The target is a bacterial cupin domain-containing protein. The site bound in the models combines a stretch of beta strands with neighbouring loops rich in aromatic and charged side chains.

Target sequence: MKKNANLYDPSSASLSEEVTETLYVDEWVRIERIISTGQASPEGFWYDQKENEWVCVLEGQGAIQWEDGSTKVLDRGEWVLIPAHVRHRVLSTSATPPCIWLAFFWKC

The binder is an antibody Fv, starting from: VH: QVQLQQWGAGLLKPSETLSLTCAVYGGPFSGYYWSWIRQPPGKGLEWIGEINSSGRTNYNPSLKSRVTMSVDTSKNQFSLKVSSVTAADTAVYFCARVYIFTSAMDVWGKGTTVTVSS VL: QSVLTQPPSASGTPGQRVSISCSGSSSNIRYSKVWWYQQLPGTAPKLLIFLNNYRPSGVPDRFSGSKSGTSASLAISGLRSEDEADYYCAAELASTLDVVFGTGTKVTVL

The predicted pose of the binder on its target:
């Protein structure tokens, strides 16, 4: 991780695909920045993950859907906690401005 | 430094049950997944499945009907059973530690050669 | 079943750059992170790259990984004779937690 990094700095990677950047990882936690520009999970796709996840939206808007059909729309500064193995998908992300996610993952 | 030691019967007849055990030394057992991977002679790696200390499993769908994994947390051991073996199950079998934050298999056993004869 | 396809072989002379592709589909690579494993003859595999492009401690920086869409790549710059080995990509499917290994690539140093 570079010194004096800013979570709002643009990615050097093309944004034609969702960009995931690992900011930190050790035996306790993984921290990621994710930049989406309208990408969403395809119909019928569900994440199932070993880690607990805390995720917030730093810019733009992202929406998460759970397997029971419930949804949460996250605007700037809003967050959600997703426990391990709770199935979820990205329902939508804003393209203008891009949706910037900050995610923390830790052991179950 | 974490080390994995594995053992089990190396020669089986068709229809028998393969049984292997892997013991974990020099580190914690809980907080990780533990995996079995096999490699037939001259071929690539095939993931068999994984198990954690609470007994939660994920199995390769193509093997799931014949595979059972278990843990013995009092001994820091995990085990693999593959039922109804055939010559296609002849391989070197590896156990490995899975670090959940990277999903990396970062520590491997040395392998156990299993041969299914006629 | 998901398949990660690699070329069966790749070769180079010492000092050259060799790249190994790992081709998947939207069901295996696009939503997953990719690992790379090195297997020297007669030994267990060894972790080489994790989280698409991160090196564990002790892996030289001449090894690098990348991922885009449904494809991943391992590059070996400054090829050395000790790099002669089999290389496997791997992914954990985001929806099932199934682990899939690539078909494997034998790297030969000429």
């Amino acid at each position: 991780m570079k010194k004096n990094a800013n979570l709002y700095d643009p990615s050097s990677a093309s944004l034609s695909e969702e960009v995931t950047e690992t900011l930190y990882v050790d035996e306790w936690v993984r921290i990621e920045r994710i930049i989406s520009t309208g990408q969403a999970s395809p119909e019928g796709f569900w994440y199932d993950q070993k880690e607990n996840e805390w995720v917030c939206v730093l810019e733009g808007q992202g929406a998460i859907q759970w397997e029971d059909g419930s949804t949460k729309v996250l605007d700037r500064g809003e967050w959600v906690l997703i426990p391990a193995h709770v199935r979820h998908r990205v329902l939508s992300t804003s393209a203008t401005p891009p949706c910037i996610w900050l995610a923390f993952f830790w052991k179950c | 430094q974490v080390q994995l030691q594995q053992w089990g019967a190396g020669l089986l007849k068709p229809s028998e049950t393969l049984s292997l055990t892997c013991a974990v030394y020099g580190g914690p057992f809980s907080g990780y997944y533990w995996s079995w991977i096999r490699q037939p002679p001259g071929k690539g790696l095939e993931w068999i499945g994984e198990i954690n200390s609470s007994g939660r499993t994920n199995y390769n769908p193509s093997l799931k009907s014949r595979v059972t994994m278990s843990v013995d947390t009092s001994k820091n051991q995990f085990s693999l059973k593959v039922s109804s073996v055939t010559a296609a199950d002849t391989a070197v079998y590896f156990c490995a530690r899975v670090y959940i934050f990277t999903s990396a298999m970062d520590v491997w056993g040395k392998g156990t050669t299993v041969t299914v004869s006629s | 079943q998901s398949v990660l396809t690699q070329p069966p072989s790749a070769s180079g002379t010492p000092g050259q750059r060799v790249s190994i592709s790992c081709s998947g589909s939207s069901s295996n690579i696009r939503y997953s992170k990719v690992w790379w494993y090195q297997q020297l003859p007669g030994t267990a595999p060894k972790l080489l790259i994790f989280l698409n492009n991160y090196r564990p401690s002790g892996v030289p920086d001449r090894f690098s990984g990348s991922k885009s869409g449904t494809s991943a790549s391992l590059a070996i710059s400054g090829l050395r004779s000790e790099d002669e080995a089999d290389y496997y990509c791997a992914a954990e499917l985001a929806s099932t937690l199934d682990v899939v290994f690539g078909t494997g690539t034998k790297v030969t140093v000429l």

Binder residues carry H: or L: for the heavy or light chain, and unprefixed residues belong to the target. Numbering is sequential along each chain. All structures and binding outcomes here come from computational prediction, and none has been measured. Each variant is compared with the parent sequence, meaning the best design up to that point.

The first variant has valine in place of L:Tyr31, a CDR-L1 residue whose ring lies against Pro42 and Phe45 in a target loop. It is predicted to bind far worse. The antibody no longer settles into a reliable position, so the valine's contacts cannot be read. Aromatic rings stack well against proline and phenylalanine, and a short, branched side chain probably cannot cover that surface.

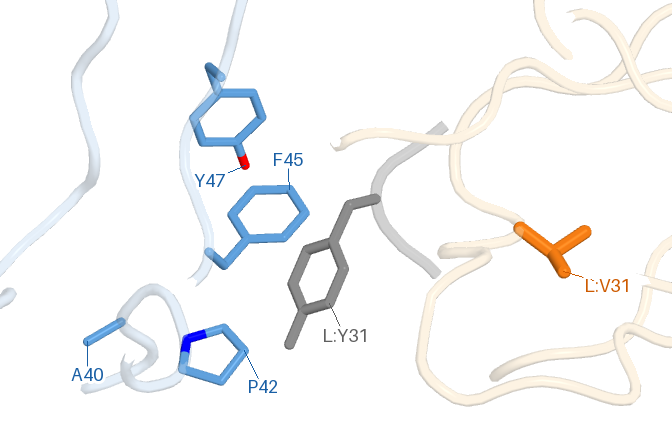
Valine (orange) in place of L:Tyr31 (gray), laid onto the parent's pose, with target residues Ala40, Pro42, Phe45 and Tyr47 in blue. Here and below, any dashes link polar atoms that lie close in one sampled model; the text goes by what most predictions agree on, which may be fewer bonds.

Next come phenylalanine in place of H:Tyr33, which rests on Lys50 from CDR-H1, and arginine in place of L:Tyr31, the partner of Pro42 and Phe45. The pair ranks far lower. Again there is no trustworthy binding geometry, and the damage cannot be divided between the missing heavy-chain hydroxyl and the missing light-chain ring.

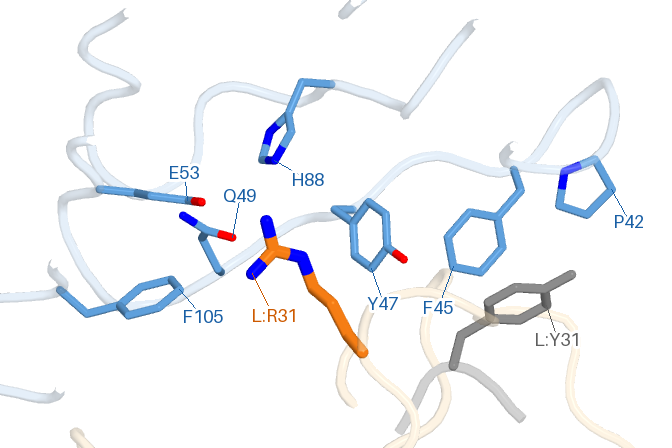
Arginine in place of L:Tyr31, laid onto the parent's pose near Pro42, Phe45 and Tyr47.

In CDR-L3, proline goes in place of L:Ser95, which touches Phe45 and hydrogen-bonds through its backbone to Arg87. This is predicted to be very harmful, and the complex cannot be modelled with confidence. Proline restricts the backbone and removes its amide hydrogen, so a distorted loop is a plausible cause.

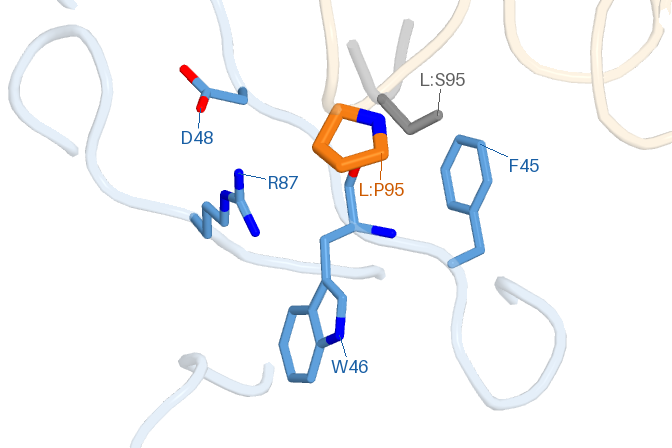
Proline in place of L:Ser95, with Phe45, Trp46, Asp48 and Arg87.

Leucine in place of H:Phe101 alters a CDR-H3 residue surrounded by Glu27, Trp28, Val29, Glu51, Trp106 and Lys107, with a backbone hydrogen bond to Arg30. The variant is predicted to bind much more tightly. Leucine keeps that bond and most of the packing, exchanging Glu51 and Lys107 for Phe105. Lys107 also leaves H:Ile100 and hydrogen-bonds to the backbone of H:Gly31. The smaller, nonplanar side chain may fit the hydrophobic part of this pocket better while crowding its charged rim less. This becomes the parent sequence.

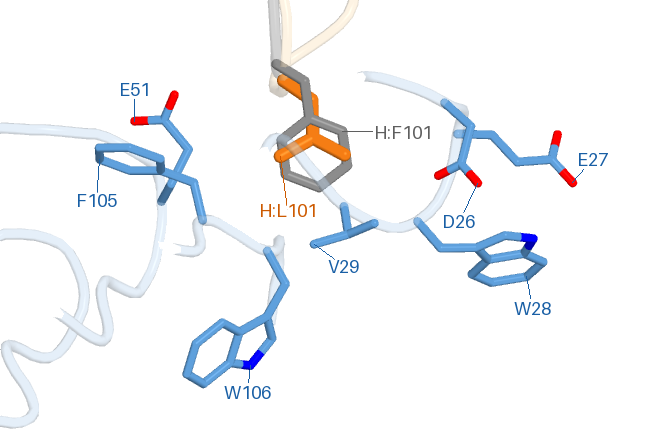
Leucine in place of H:Phe101, among Glu27, Trp28, Val29, Glu51, Phe105 and Trp106.

On that background, arginine in place of L:Tyr31 is tested alone, removing the ring that meets Pro42 and Phe45. It ranks lower. Arginine still reaches both residues, and the adjacent L:Arg30 gains packing against Glu17. Its long chain and flat guanidinium group may partly imitate tyrosine, but a charge is probably a poor match for this nonpolar patch.

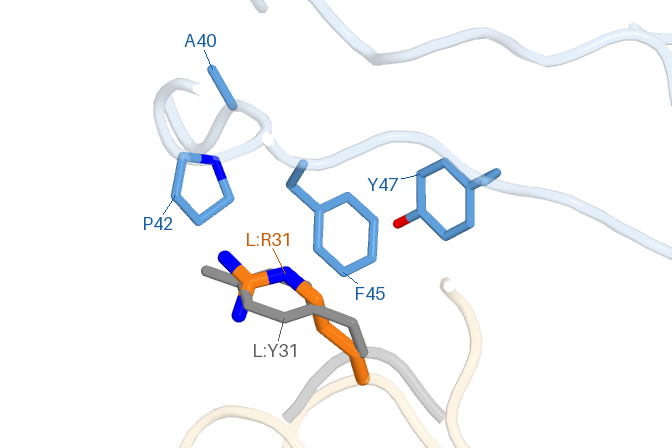
Arginine in place of L:Tyr31, beside Ala40, Pro42, Phe45 and Tyr47.

In CDR-L2, leucine goes in place of L:Tyr54, which lies against the strand residues Thr22 and Val25 and hydrogen-bonds to the Thr22 backbone. The modelled interface improves. Leucine retains only the packing with Thr22, so the contacts do not explain the gain, although a compact aliphatic group might sit more easily on this strand. The substitution is carried forward.

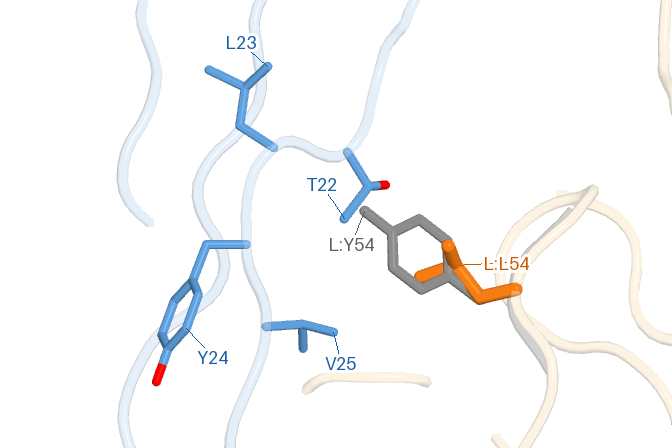
Leucine in place of L:Tyr54, alongside Thr22, Leu23, Tyr24 and Val25.

Another variant combines tyrosine in place of H:Glu50, a CDR-H2 salt-bridge partner of Lys50, with phenylalanine in place of L:Tyr31, over Pro42 and Phe45. It is predicted to bind more weakly. H:Tyr50 only grazes Lys50, which picks up a hydrogen bond from H:Ser103. L:Phe31 preserves the ring contacts, while Phe45 trades L:Ala94 for L:Ser95. The lost salt bridge is the more obvious suspect, but neither substitution is tested separately.

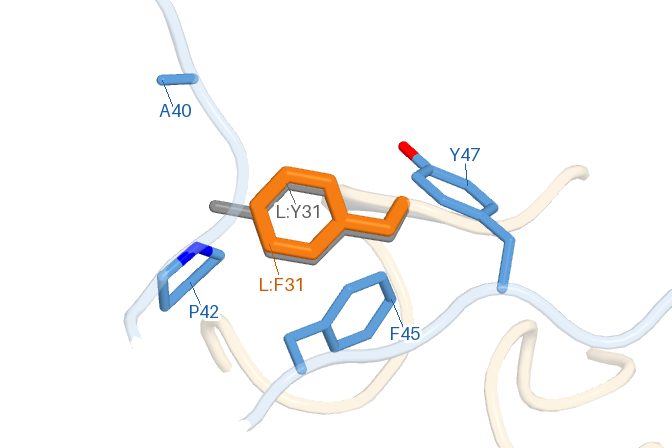
Phenylalanine in place of L:Tyr31, with Ala40, Pro42, Phe45 and Tyr47.

Isoleucine in place of L:Tyr31 swaps the ring on Pro42 and Phe45 for an aliphatic group. The modelled interface deteriorates sharply. Isoleucine makes no consistent contact with the target, and a new hydrogen bond from H:Tyr99 to the Asp26 backbone does not compensate. Together with the valine result, this suggests that the patch needs reach and a flat face as well as hydrophobicity.

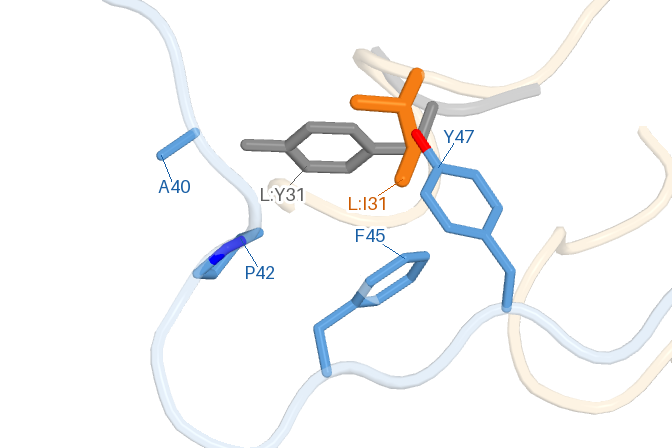
Isoleucine in place of L:Tyr31, near Ala40, Pro42, Phe45 and Tyr47.

Asparagine in place of H:Tyr99 comes together with aspartate in place of L:Asn28. The CDR-H3 tyrosine leans on Glu27 and hydrogen-bonds to its backbone, whereas the CDR-L1 asparagine has no stable target partner. The combination is predicted to be helpful. H:Asn99 makes no lasting contact, L:Asp28 just brushes Phe45, and packing on Phe45 shifts from L:Ala94 to L:Ser95. These contacts offer no clear explanation, and neither substitution can take the credit alone. Both enter the parent sequence.

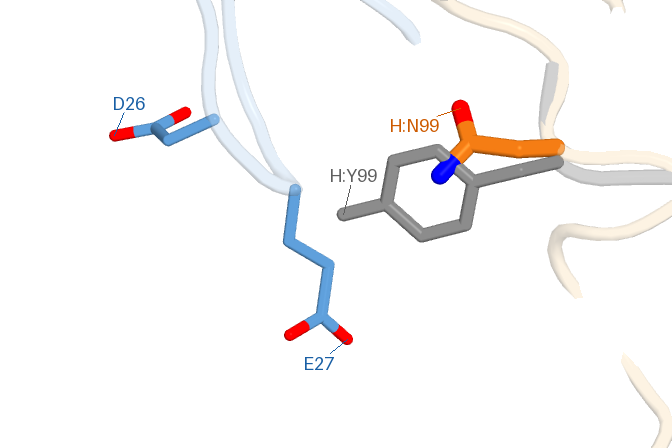
Asparagine in place of H:Tyr99, next to Asp26 and Glu27.

The next pair is tyrosine in place of L:Asp28, at the fringe of Phe45, and histidine in place of L:Ala94, a CDR-L3 residue that sits against Tyr47 and forms a backbone-to-backbone hydrogen bond with Asp48. This variant is predicted to bind worse. L:Tyr28 finds no steady partner, and L:His94 keeps Tyr47 but loses the bond to Asp48. L:Leu51 also comes away from Arg30. Extra bulk at L:94 may push the backbones apart, though the tyrosine could contribute too.

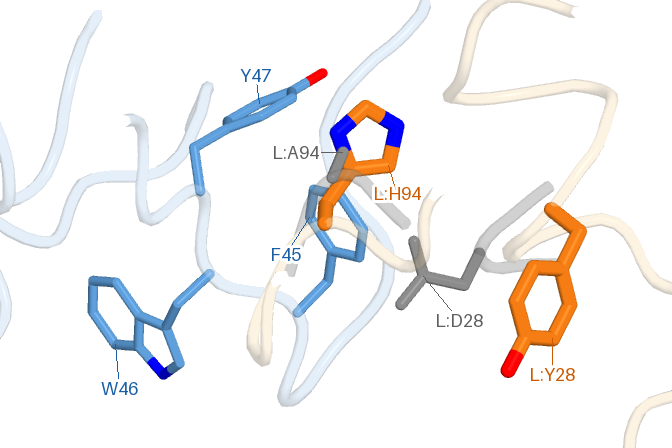
Histidine in place of L:Ala94 and tyrosine in place of L:Asp28, with Phe45, Trp46 and Tyr47.

Isoleucine in place of H:Val98 enlarges a CDR-H3 residue that only skims Lys50. The change is predicted to be harmless, with no real gain, and is not retained. Isoleucine's contact is just as marginal, so the added carbon seems to have little to do at the interface.

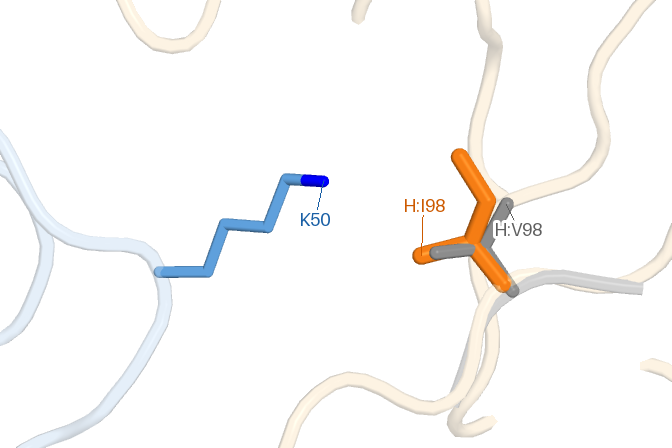
Isoleucine in place of H:Val98, near Lys50.

Tryptophan in place of H:Tyr32, which hydrogen-bonds to Glu27 from CDR-H1, is paired with glutamate in place of H:Ile100, which lies along Lys50. The variant ranks about the same, and the parent sequence stays. Tryptophan has no persistent contact, while glutamate rests against Lys107 without a modelled salt bridge. Elsewhere L:Leu97 gains Gln49, H:Leu101 loses Glu27 and L:Leu51 loses Val25. Either both positions are tolerant or opposing effects cancel.

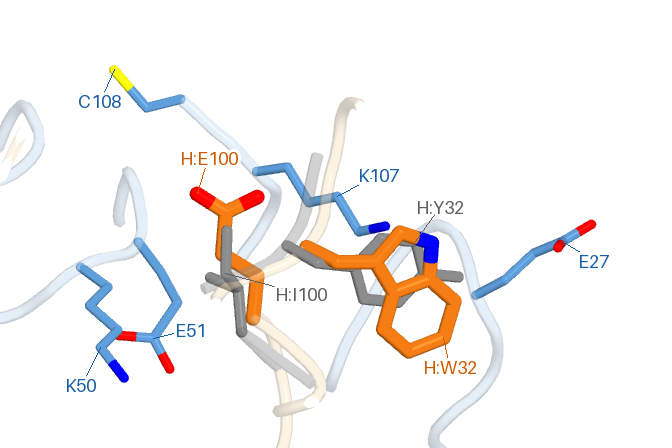
Glutamate in place of H:Ile100 and tryptophan in place of H:Tyr32, with Glu27, Lys50, Glu51 and Lys107.

Threonine in place of H:Ile100 and alanine in place of L:Leu97 shrink side chains that flank Lys50, the CDR-L3 leucine also touching Asp48. Together they are predicted to be harmful. Threonine shifts to Lys107, and alanine scarcely reaches Asp48 or Lys50. The hydrocarbon stem of Lys50 probably loses useful cover. Since H:Ile100 is replaced without net cost in the preceding variant, suspicion leans toward the alanine, without proof.

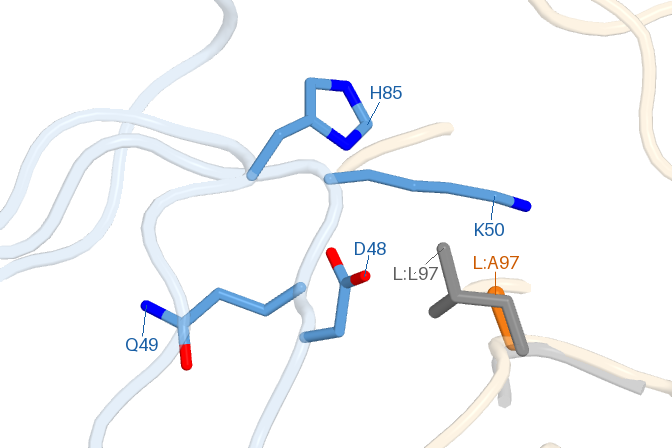
Alanine in place of L:Leu97, with Asp48, Gln49, Lys50 and His85.

Phenylalanine in place of H:Tyr32 removes just the hydroxyl from the residue bonded to Glu27. Predicted binding is essentially unchanged, and the parent keeps its tyrosine. The hydrogen bond disappears and the ring makes only glancing contact with Lys107. That bond appears to be worth little, perhaps because water can serve Glu27 equally well.

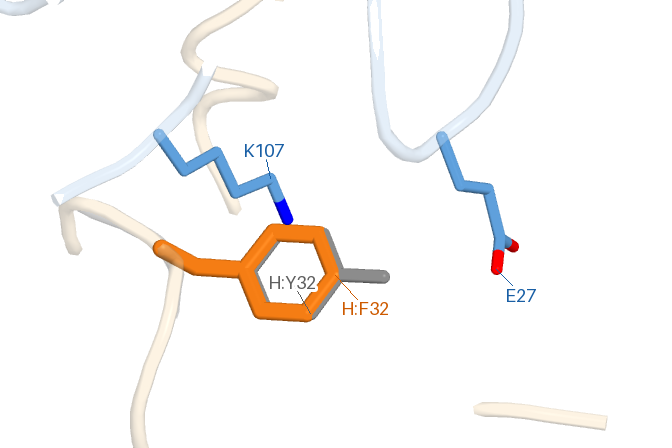
Phenylalanine in place of H:Tyr32, near Glu27 and Lys107.

Arginine in place of H:Tyr32, the Glu27 partner, is combined with glutamine in place of L:Glu92, which forms a salt bridge from CDR-L3 to Lys50. The result ranks about level with the parent sequence and is not carried forward. Arginine ends up close to the similarly charged Lys107, while glutamine holds Lys50 by a hydrogen bond. A neutral partner may suffice here while H:Glu50 still supplies a negative charge.

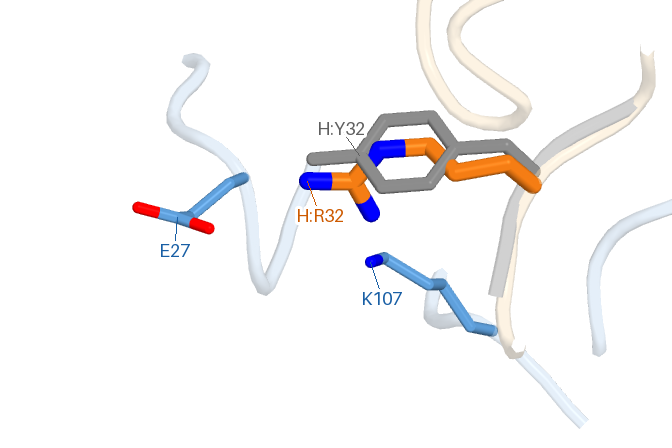
Arginine in place of H:Tyr32, with Glu27 and Lys107.

Threonine in place of L:Ser95 adds a methyl group to the residue that meets Phe45 and bonds through its backbone to Arg87. This is predicted to be harmless but no better, so serine stays. Threonine contacts Phe45 and Trp46, L:Leu97 gains Gln49, and the Arg87 bond is lost. New packing may offset that loss, which suggests that proline's problem at this position goes beyond a missing hydrogen bond.

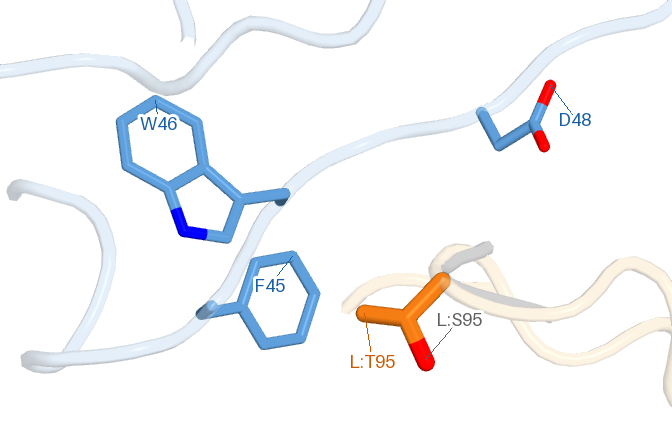
Threonine in place of L:Ser95, beside Phe45, Trp46 and Asp48.

Phenylalanine in place of L:Ala94 puts a ring where alanine touches Tyr47 and pairs with the Asp48 backbone. It is predicted to bind much more weakly. The ring reaches both Phe45 and Tyr47, but the backbone bond is gone and L:Ser95 loses its contact with Phe45. As with histidine, a large side chain probably prevents CDR-L3 from approaching the target loop closely.

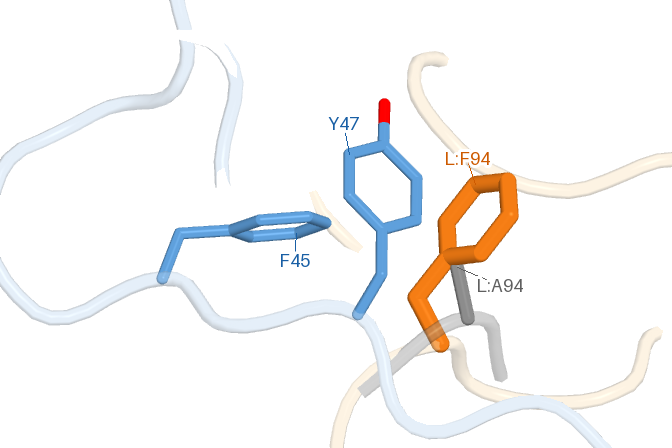
Phenylalanine in place of L:Ala94, with Phe45 and Tyr47.

The best design overall has leucine in place of H:Phe101, leucine in place of L:Tyr54, asparagine in place of H:Tyr99 and aspartate in place of L:Asn28. It ranks far higher than the starting design, and its interface is predicted with confidence.

Its sequence is: VH: QVQLQQWGAGLLKPSETLSLTCAVYGGPFSGYYWSWIRQPPGKGLEWIGEINSSGRTNYNPSLKSRVTMSVDTSKNQFSLKVSSVTAADTAVYFCARVNILTSAMDVWGKGTTVTVSS VL: QSVLTQPPSASGTPGQRVSISCSGSSSDIRYSKVWWYQQLPGTAPKLLIFLNNLRPSGVPDRFSGSKSGTSASLAISGLRSEDEADYYCAAELASTLDVVFGTGTKVTVL

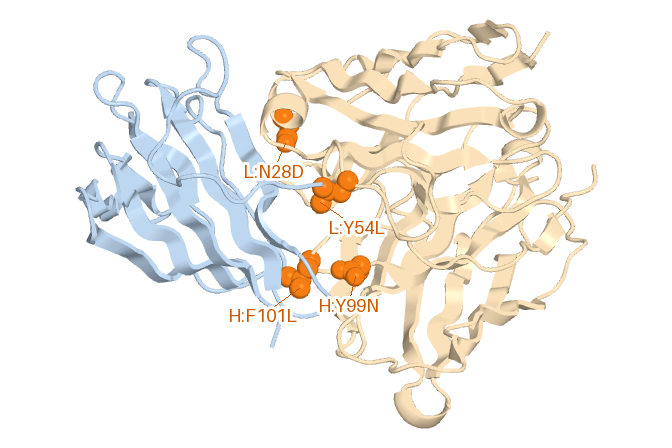
The whole final complex, with the target in pale blue, the binder in pale orange and side chains that differ from the start as orange spheres.

Against this target, the predictions favor nonpolar side chains matched in shape to their patches. Leucine is preferred to phenylalanine at H:101, among Trp28, Val29, Phe105 and Trp106, and to tyrosine at L:54, against Thr22. At L:31 they favor tyrosine, lying over Pro42, Phe45 and Tyr47. In CDR-L3, a small alanine at L:94 allows backbone pairing with Asp48, and serine or threonine suits L:95.

Around Lys50, the favored arrangement offers glutamate at H:50, glutamate or possibly glutamine at L:92, and packing from H:Tyr33, H:Ile100 and L:Leu97, although this evidence comes from paired substitutions. H:32 tolerates varied side chains, and H:98 accepts valine or isoleucine. The models argue against beta-branched residues or arginine at L:31, bulk at L:94, proline at L:95, and combinations that strip Lys50 of its H:Glu50 salt bridge or its aliphatic cover.